User: My target is the glutaredoxin-like protein NrdH from Eubacteriales: MEKVIVYTSNSCTYCTAVKNYLKQNDVEFEERNVSKPEYRKELINLGFMSVPVLKIGDEVIKGFDINAINNSLGL

The starting design is a 91-residue minibinder: NKNKKSSESSGEGAEYYDEDFVRDSLKDIFEENDADKAMDEIEKILEKNFPDFMRKSKEDAEKFLKKLRKEKKKGKDLDELAQRIVRFIFN

Backbone model:
């Protein structure tokens, strides 16, 4: 399975929802909260000012997009 | 309300614009670049993340960004510049 990174922020309801969805499907992921400067800079370099954003291997998914997540992970 | 426009950004994917993250990201861009480069990068990322706003208010946005470019060249406080952009976007 490709490495899964989830960019989040504090008090982000959709971020919580995507993490729960991944956990329910037994998908391992690394959370990167953009309150930390290095993760903030990573997300801006990807071109996004919103959360959540998932990076699955080389693929980047904007928002809690269930269809895109399923397609990328083979769910 | 602009920080709750989850339907604006992907059509299918729910997302959230955290104003503190947006402000801090803009500050980073100002800190890491000279005024011309910073404003070019800011314009690009705003067009990508807030396209309807940039298109609806194009003349106002261009005037606003031109003013900020001058202020950055004059050494204005970066937190203040970033906060002004946040207010411009989220009103």
């Amino acid at each position: 399975m490709e490495k899964v990174i989830v960019y989040t922020s504090n008090s982000c309801t959709y971020c919580t929802a995507v993490k729960n969805y991944l956990k329910q499907n037994d998908v391992e992921f690394e959370e990167r909260n953009v309150s930390k400067p290095e993760y903030r800079k990573e997300l801006i370099n990807l071109g996004f000012m919103s959360v959540p954003v998932l990076k699955i291997g080389d693929e980047v998914i904007k928002g809690f997009d269930i269809n895109a997540i399923n397609n990328s992970l083979g769910l | 309300n602009k920080n709750k426009k989850s339907s604006e950004s992907s059509g299918e994917g729910a997302e959230y614009y955290d104003e503190d993250f947006v402000r801090d990201s803009l500050k980073d861009i100002f800190e890491e670049n000279d005024a011309d480069k910073a404003m070019d990068e800011i314009e690009k990322i705003l067009e990508k993340n807030f396209p309807d706003f940039m298109r609806k208010s194009k003349e106002d946005a261009e005037k606003f960004l031109k003013k900020l470019r001058k202020e950055k060249k004059k050494g204005k406080d970066l937190d203040e510049l970033a906060q002004r952009i946040v207010r411009f976007i989220f009103n």

How does it sit on the target?

Reply: A binder loop lies along the target, with Ala14 and Tyr16 making backbone hydrogen bonds to target Phe64 and Val51. The first helix sets Phe21 among target Val34, Arg40, Leu43, Ile44 and Met49, while Asp28 and Glu32 form salt bridges with target Arg40 and Lys41. The second helix covers target Gly47 to Met49. All structures and binding outcomes here are computational estimates, and none has been measured.

User: Binder Ala14 rests against target Tyr14, and binder Asp18 hydrogen-bonds to target Ser9. Is a candidate with Ala14 to Lys and Asp18 to Glu a weaker or stronger partner?

Reply: Much weaker, the predictions suggest. Lys14 keeps alanine's contacts, but Glu18 loses the hydrogen bond and only grazes target Ser9. The longer acid may overshoot its partner, though the lysine could share the blame.

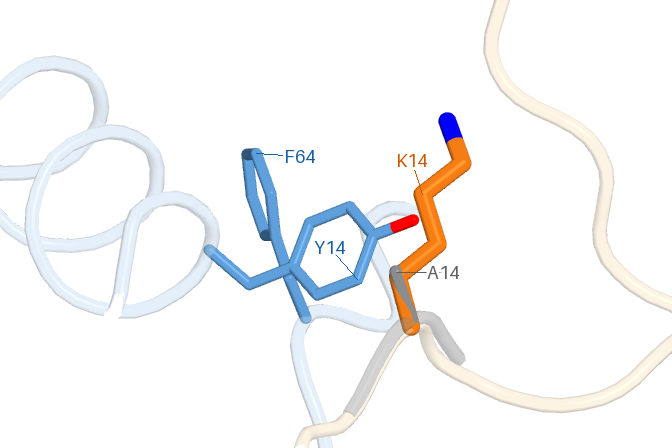
Ala14 to Lys beside target Tyr14 and Phe64, with the old side chain gray, the new one orange and target residues blue. The close-ups each come from a single predicted structure, whose polar contacts are dashed; the text follows the consensus of the predictions, so the two can differ.

User: Binder Val22 touches target Met49, and binder Asp24 touches target Arg40. Assume Val22 to Asn and Asp24 to Leu are introduced. Is binding predicted to drop?

Reply: No, it's predicted to rise, making this the current lead. Both contacts persist, and Asn22 adds a hydrogen bond to the target's Met49 backbone. Leucine may suit the hydrocarbon stretch of Arg40, but the two effects can't be separated.

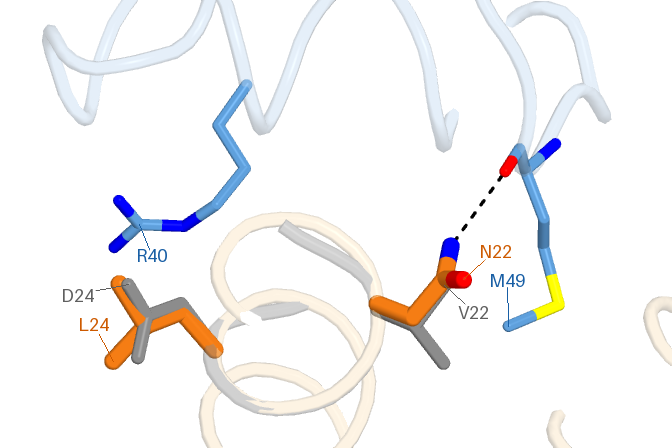
Val22 to Asn and Asp24 to Leu, with target Arg40 and Met49.

User: Binder Phe21 fills the largely hydrophobic patch around target Leu43, and binder Glu32 pairs with target Lys41. Do Phe21 to Tyr and Glu32 to Thr weaken or strengthen the current lead's grip?

Reply: They weaken the predicted grip greatly, and no reliable binding arrangement emerges. Burying a hydroxyl among nonpolar groups could be costly, as could giving up the salt bridge.

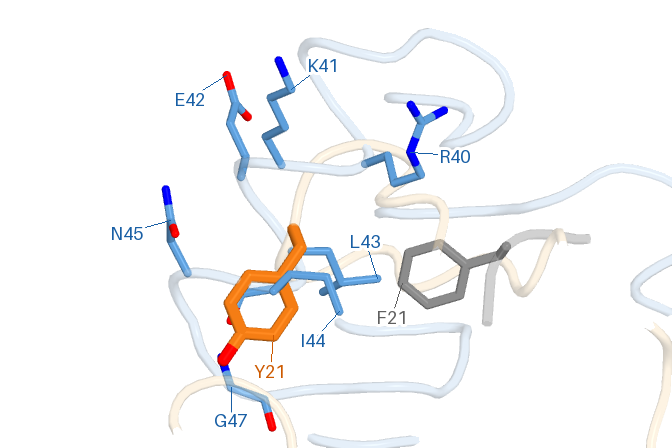
Phe21 to Tyr, laid onto the earlier design's pose near target Arg40, Leu43 and Ile44.

User: Binder Ala14 contacts target Tyr14 and Phe64, while binder Ile45 meets target Ile44, Gly47 and Met49. Is binding lost with Ala14 to Asp and Ile45 to Phe?

Reply: Yes, predicted binding declines sharply, and the binder can't be placed with confidence. A charge beside aromatic residues or an oversized ring at position 45 might be responsible.

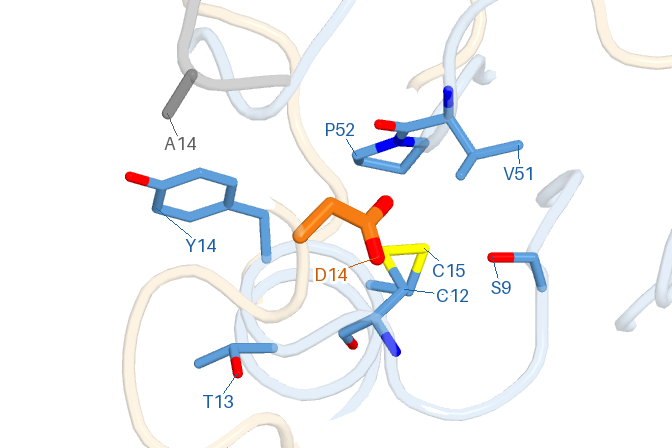
Ala14 to Asp, overlaid on the earlier design's pose near target Cys12, Tyr14 and Pro52.

User: Binder Glu12 brushes target Asp65, and binder Leu24 leans on target Arg40. Up, down or flat: how do Glu12 to Asp and Leu24 to Trp affect binding?

Reply: Down, by prediction. Asp12 skims target Phe64 and Asp65, and Trp24 still lies against Arg40. Such similar contacts don't explain the decline.

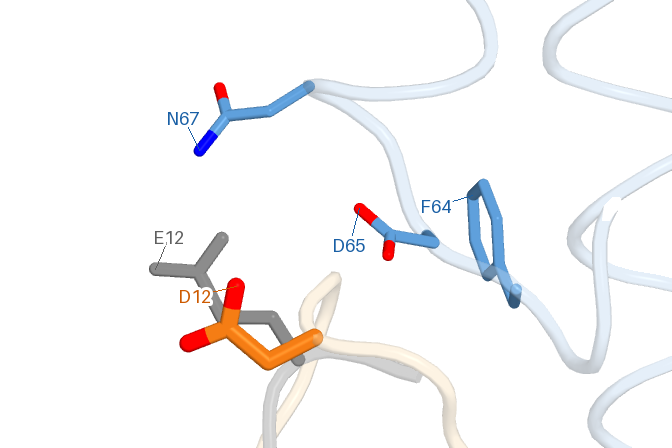
Glu12 to Asp, with target Phe64, Asp65 and Asn67.

User: Binder Asp28 and Glu32 pair with target Arg40 and Lys41. Is a candidate with Asp28 to Gln and Glu32 to Asp going to bind worse?

Reply: Yes, it's expected to bind worse. Asp32 keeps its salt bridge, but Gln28 offers Arg40 only a hydrogen bond. Elsewhere, binder Ile29 gains contact with target Ile44, and binder Asp18 loses its packing against target Ser9. The missing charge at position 28 is a plausible cause.

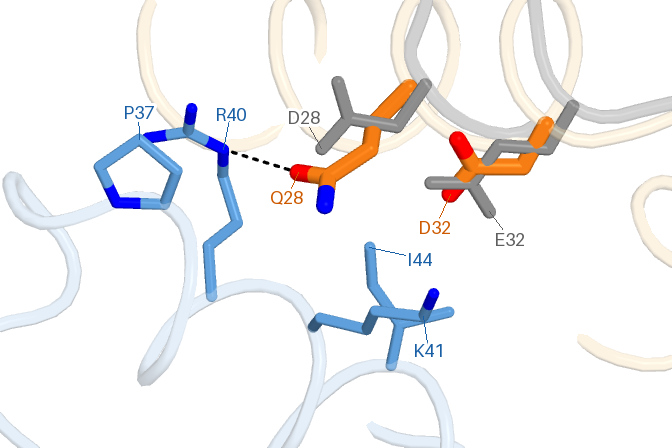
Asp28 to Gln and Glu32 to Asp, with target Arg40, Lys41 and Ile44.

User: Binder Glu12 only just reaches target Asp65, and binder Ile45 covers target Ile44, Gly47 and Met49. Do Glu12 to Ala and Ile45 to Leu make a weaker or stronger partner?

Reply: Stronger, it appears from the predictions, so both edits join the current lead. The new residues keep the same neighbours, while binder Leu26 loses contact with target Met49. The contacts show no clear cause, but removing an acid near Asp65 may ease repulsion, or leucine may fit more comfortably.

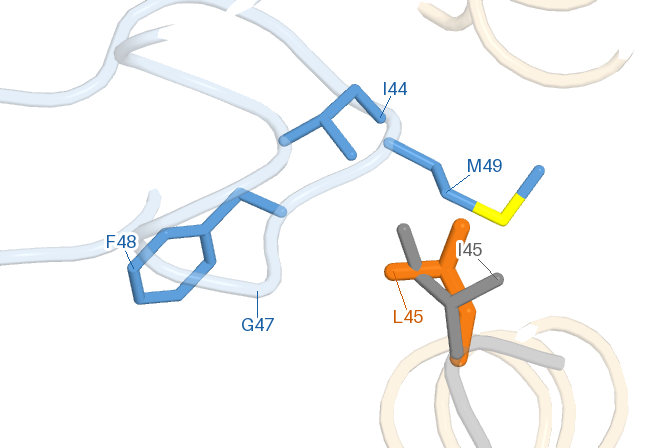
Ile45 to Leu, with target Ile44, Gly47, Phe48 and Met49.

User: Binder Tyr16 lies against target Cys12 and Val51. Binder Lys48 hydrogen-bonds to the target's Leu46 backbone and touches its Gly47 and Phe48. Assuming Tyr16 to Phe and Lys48 to Ile, is binding predicted to drop?

Reply: Yes, it's predicted to drop steeply. The binder sits differently, with Phe16 making no lasting contact and Ile48 just brushing target Ser9. Each edit removes a polar group, and either group may help set the original orientation.

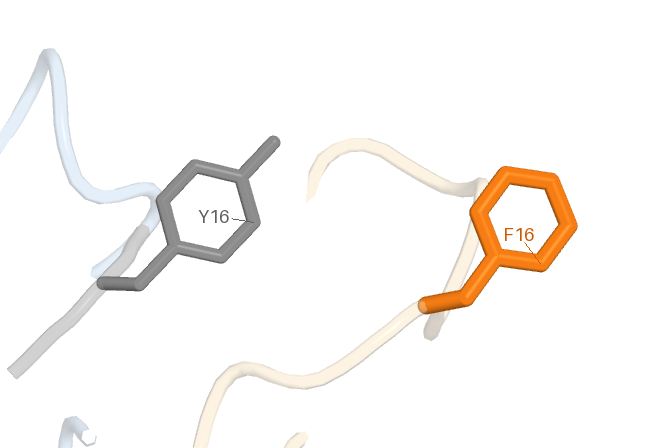
Tyr16 to Phe, with the old binder laid onto the new pose and no target residue close enough to draw.

User: The binder's own Ser9 has no stable contact, while its Tyr16 meets target Cys12 and Val51. Do Ser9 to Ala and Tyr16 to His weaken or strengthen the grip?

Reply: Neither, the modelled grip is essentially unchanged, so the current lead stays. Ala9 remains free, and His16 preserves both the packing and the backbone bond to Val51. Another ring with a polar group seems able to serve here.

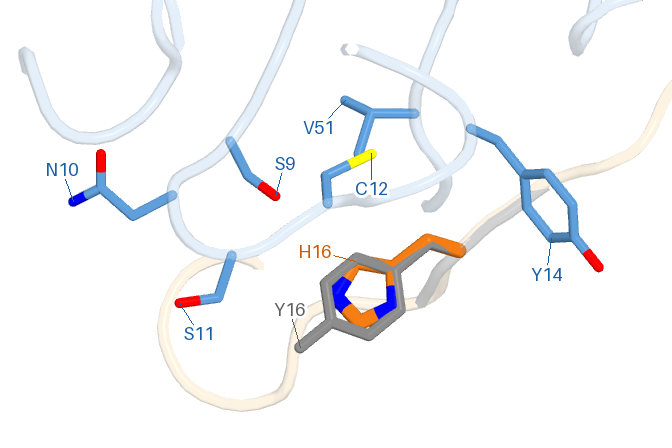
Tyr16 to His, with target Cys12, Tyr14 and Val51.

User: Binder Ala12 grazes target Asp65, and binder Tyr17 rests on target Met49 and Ser50. Is binding lost with Ala12 to Pro and Tyr17 to Lys?

Reply: Yes, computed binding falls a long way, leaving no dependable pose. Proline may restrict the loop, or lysine may be a poor substitute for a ring near the target's positive Lys62.

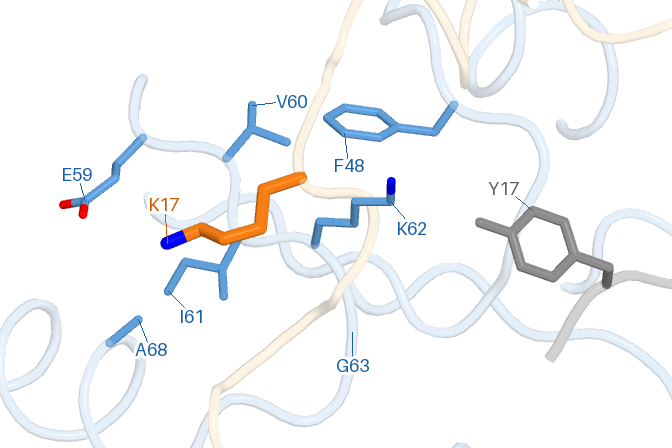
Tyr17 to Lys, laid onto the earlier design's pose near target Phe48, Lys62 and Gly63.

User: Binder Ala14 touches target Tyr14, and binder Asn22 bonds to the target's Met49 backbone. Up, down or flat for Ala14 to Gly with Asn22 to Ile?

Reply: Up, in the predictions, and this becomes the current lead. Gly14 gives up Tyr14 but keeps the backbone bond to target Phe64. Ile22 lies against Met49 without the hydrogen bond, so that bond appears dispensable. A nonpolar partner may suit methionine better, or glycine may let the loop settle.

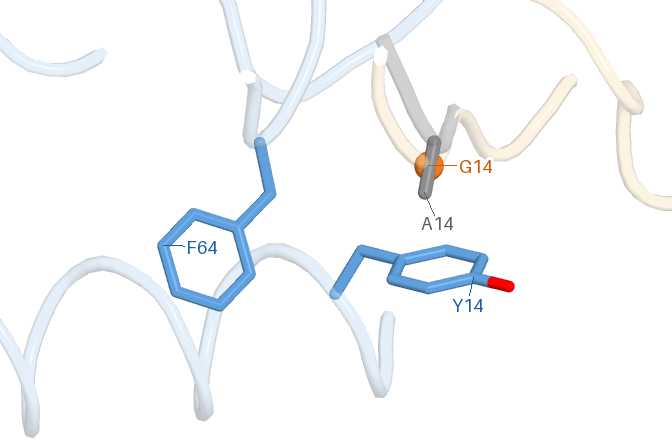
Ala14 to Gly, with target Tyr14 and Phe64.

User: Binder Glu15 hydrogen-bonds to target Ser50 and forms a salt bridge with target Lys62. Binder Lys67 has no regular partner on the target. Do Glu15 to Thr and Lys67 to Glu make a weaker or stronger binder?

Reply: Apparently neither, as modelled, and the edits aren't kept. Thr15 touches Lys62 without either polar interaction, and Glu67 stays out of contact. Those interactions may be worth little more than the ones with water that they replace.

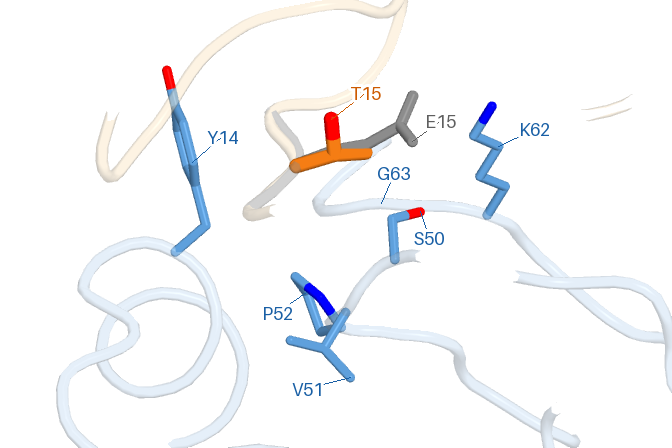
Glu15 to Thr, with target Ser50, Lys62 and Gly63.

User: Binder Phe21 nestles among target Val34, Arg40, Leu43, Ile44 and Met49, and binder Asp28 pairs with that arginine. Suppose Phe21 to Trp and Asp28 to Lys go in. Is binding predicted to drop?

Reply: Yes, it's predicted to drop heavily. Trp21 trades target Ile44 for Ser50, and Lys28 finds no lasting partner. Binder Glu15 and Asp18 also lose their hydrogen bonds to target Ser50 and Ser9. The larger ring may displace the loop, and Arg40 probably repels the lysine.

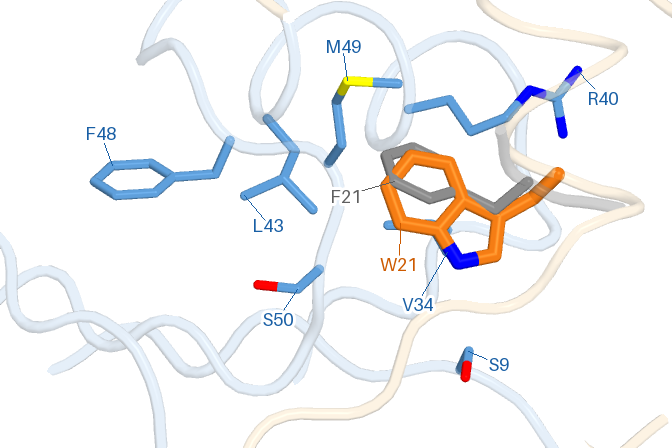
Phe21 to Trp, with target Val34, Arg40, Leu43, Met49 and Ser50.

User: Binder Glu8 makes no consistent contact, and binder Leu24 lies on target Arg40. Do Glu8 to His and Leu24 to Tyr loosen or tighten the grip?

Reply: Neither, the predicted grip is much the same, and the current lead stands. His8 stays unengaged and Tyr24 still meets Arg40, although binder Glu15 loses its bond to target Ser50. Position 24 seems to have room for this ring.

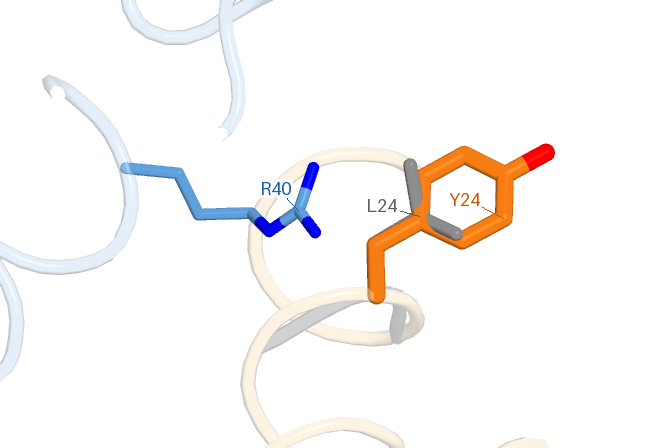
Leu24 to Tyr beside target Arg40.

User: Binder Tyr17 touches target Met49 and Ser50, while binder Glu8 is off the interface. Is binding lost with Glu8 to Trp and Tyr17 to His?

Reply: No, it's predicted to be preserved, with no gain to carry forward. Trp8 finds no stable contact, and His17 retains only Ser50. A smaller ring appears sufficient, perhaps because other binder residues already cover Met49.

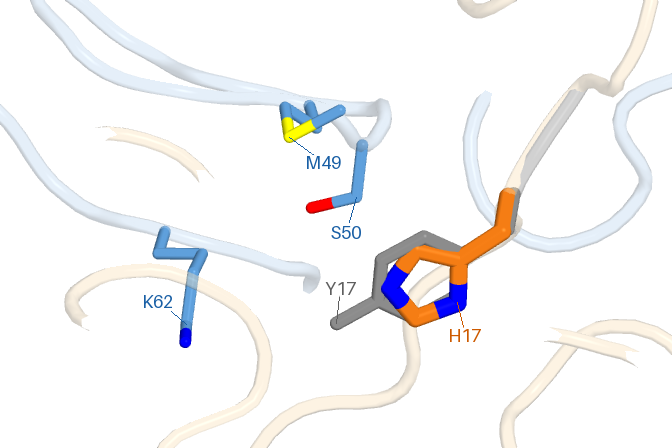
Tyr17 to His, with target Met49, Ser50 and Lys62.

User: Binder Asp18 bonds to target Ser9, and binder Lys48 bonds to target Leu46 while lying over Gly47 and Phe48. Up, down or flat for Asp18 to Asn with Lys48 to Val?

Reply: Down, as computed. Asn18 keeps Ser9 and adds a hydrogen bond to the target's Asn10 backbone. Val48, however, merely skims Gly47, and binder Phe50 loses contact with target Met49. The loss of lysine's reach and hydrogen bond looks the likelier cause, though it isn't isolated.

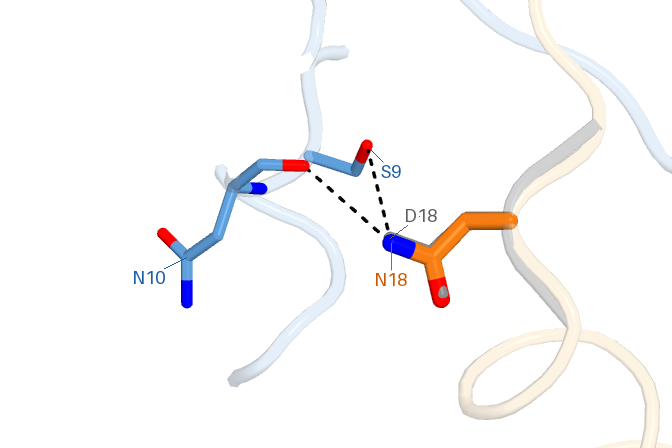
Asp18 to Asn, with target Ser9 and Asn10.

User: Binder Glu15 engages target Ser50 and Lys62, and binder Asp28 pairs with target Arg40. Is a candidate with Glu15 to Ala and Asp28 to Glu going to bind worse?

Reply: No, about equally by prediction, so the current lead is unchanged. Ala15 makes only glancing contacts, while Glu28 keeps the salt bridge. Binder Tyr17 gains a hydrogen bond to Lys62 and binder Leu26 meets target Met49 again, which may compensate. At position 28, charge seems to matter more than length.

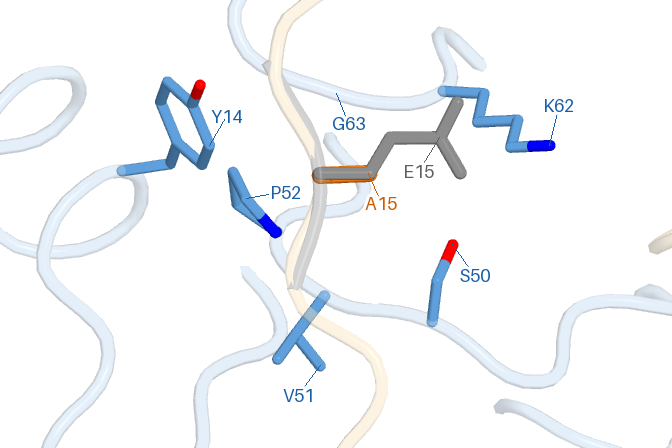
Glu15 to Ala, with target Ser50, Pro52 and Lys62.

User: Binder Ser25 sits against target Arg40 and Ile44, and binder Glu15 bonds to target Ser50 and Lys62. Do Glu15 to Leu and Ser25 to Ala give a weaker or stronger partner?

Reply: Neither, the predictions suggest, and they aren't adopted. Leu15 rests on target Ser50, Lys62 and Gly63, Ala25 keeps serine's neighbours, and binder Tyr17 leaves target Met49. Neither the acid at 15 nor the hydroxyl at 25 looks essential.

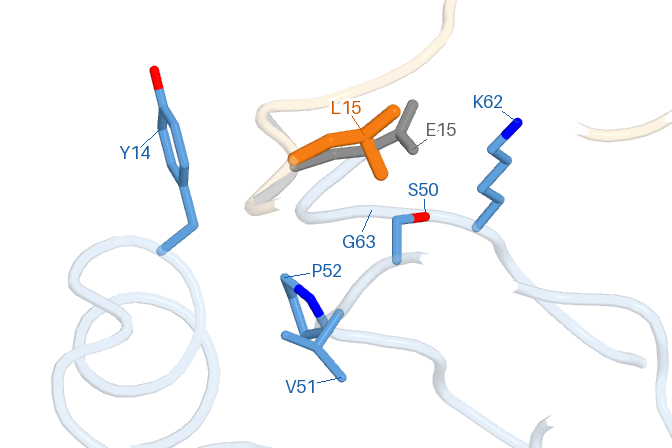
Glu15 to Leu, with target Ser50, Lys62 and Gly63.

User: In the current lead, Ala12 has no persistent contact, and Gly13 brushes target Gly63, Phe64 and Asp65. Assume Ala12 to Ser and Gly13 to Leu. Is binding predicted to drop?

Reply: No, it's predicted to stay level, and neither edit is kept. Ser12 remains free, Leu13 only grazes Gly63 and Phe64, and binder Glu15 loses its packing against target Ser50. This stretch probably lies too loosely for added bulk to help.

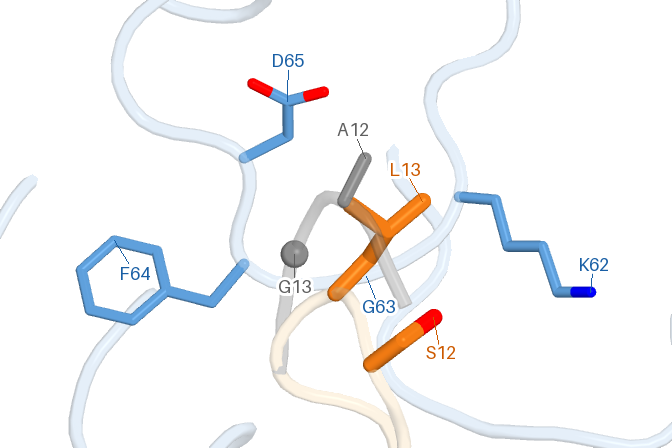
Gly13 to Leu and Ala12 to Ser, with target Gly63, Phe64 and Asp65.

User: Which design is best overall, and what does this target want?

Reply: The best is the current lead: NKNKKSSESSGAGGEYYDEDFIRLSLKDIFEENDADKAMDEIEKLLEKNFPDFMRKSKEDAEKFLKKLRKEKKKGKDLDELAQRIVRFIFN

It carries Glu12 to Ala, Ala14 to Gly, Val22 to Ile, Asp24 to Leu and Ile45 to Leu. Its predicted binding is far better than the starting design's, and its interface is modelled with confidence.

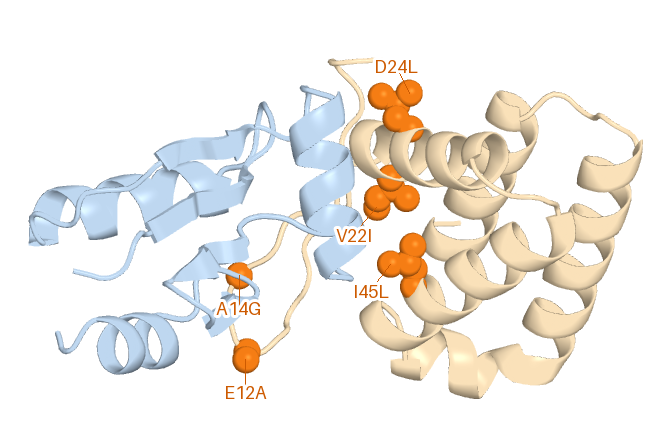
The whole final complex, with the target pale blue, the binder pale orange and side chains that differ from the start as orange spheres.

Because the edits come in pairs, preferences at single positions are inferences. The predictions favor nonpolar coverage of the target's Ile44 and Met49 region, with Phe at binder position 21, Ile at 22 and Leu at 45. They also favor an acid at 28 and Leu or Tyr at 24 against target Arg40, with Glu32 retained opposite target Lys41. Binder Lys48 and Asn49 supply hydrogen bonds to the target backbone beside that patch.

In the binder loop, the predictions favor a small residue at 14 and Tyr or His at 16, holding the backbone bonds to target Phe64 and Val51, followed by Tyr or His at 17 and Asp at 18 for target Ser9. Binder positions 8 and 15 accept varied side chains.

The changes to avoid, each seen in a candidate predicted to bind worse, are larger rings at 21, Phe at 16 or 45, a charge at 14, Lys at 17, Glu or Asn at 18, Trp at 24, Pro or Asp at 12, loss of the acid at 28 or 32, and branched nonpolar residues at 48.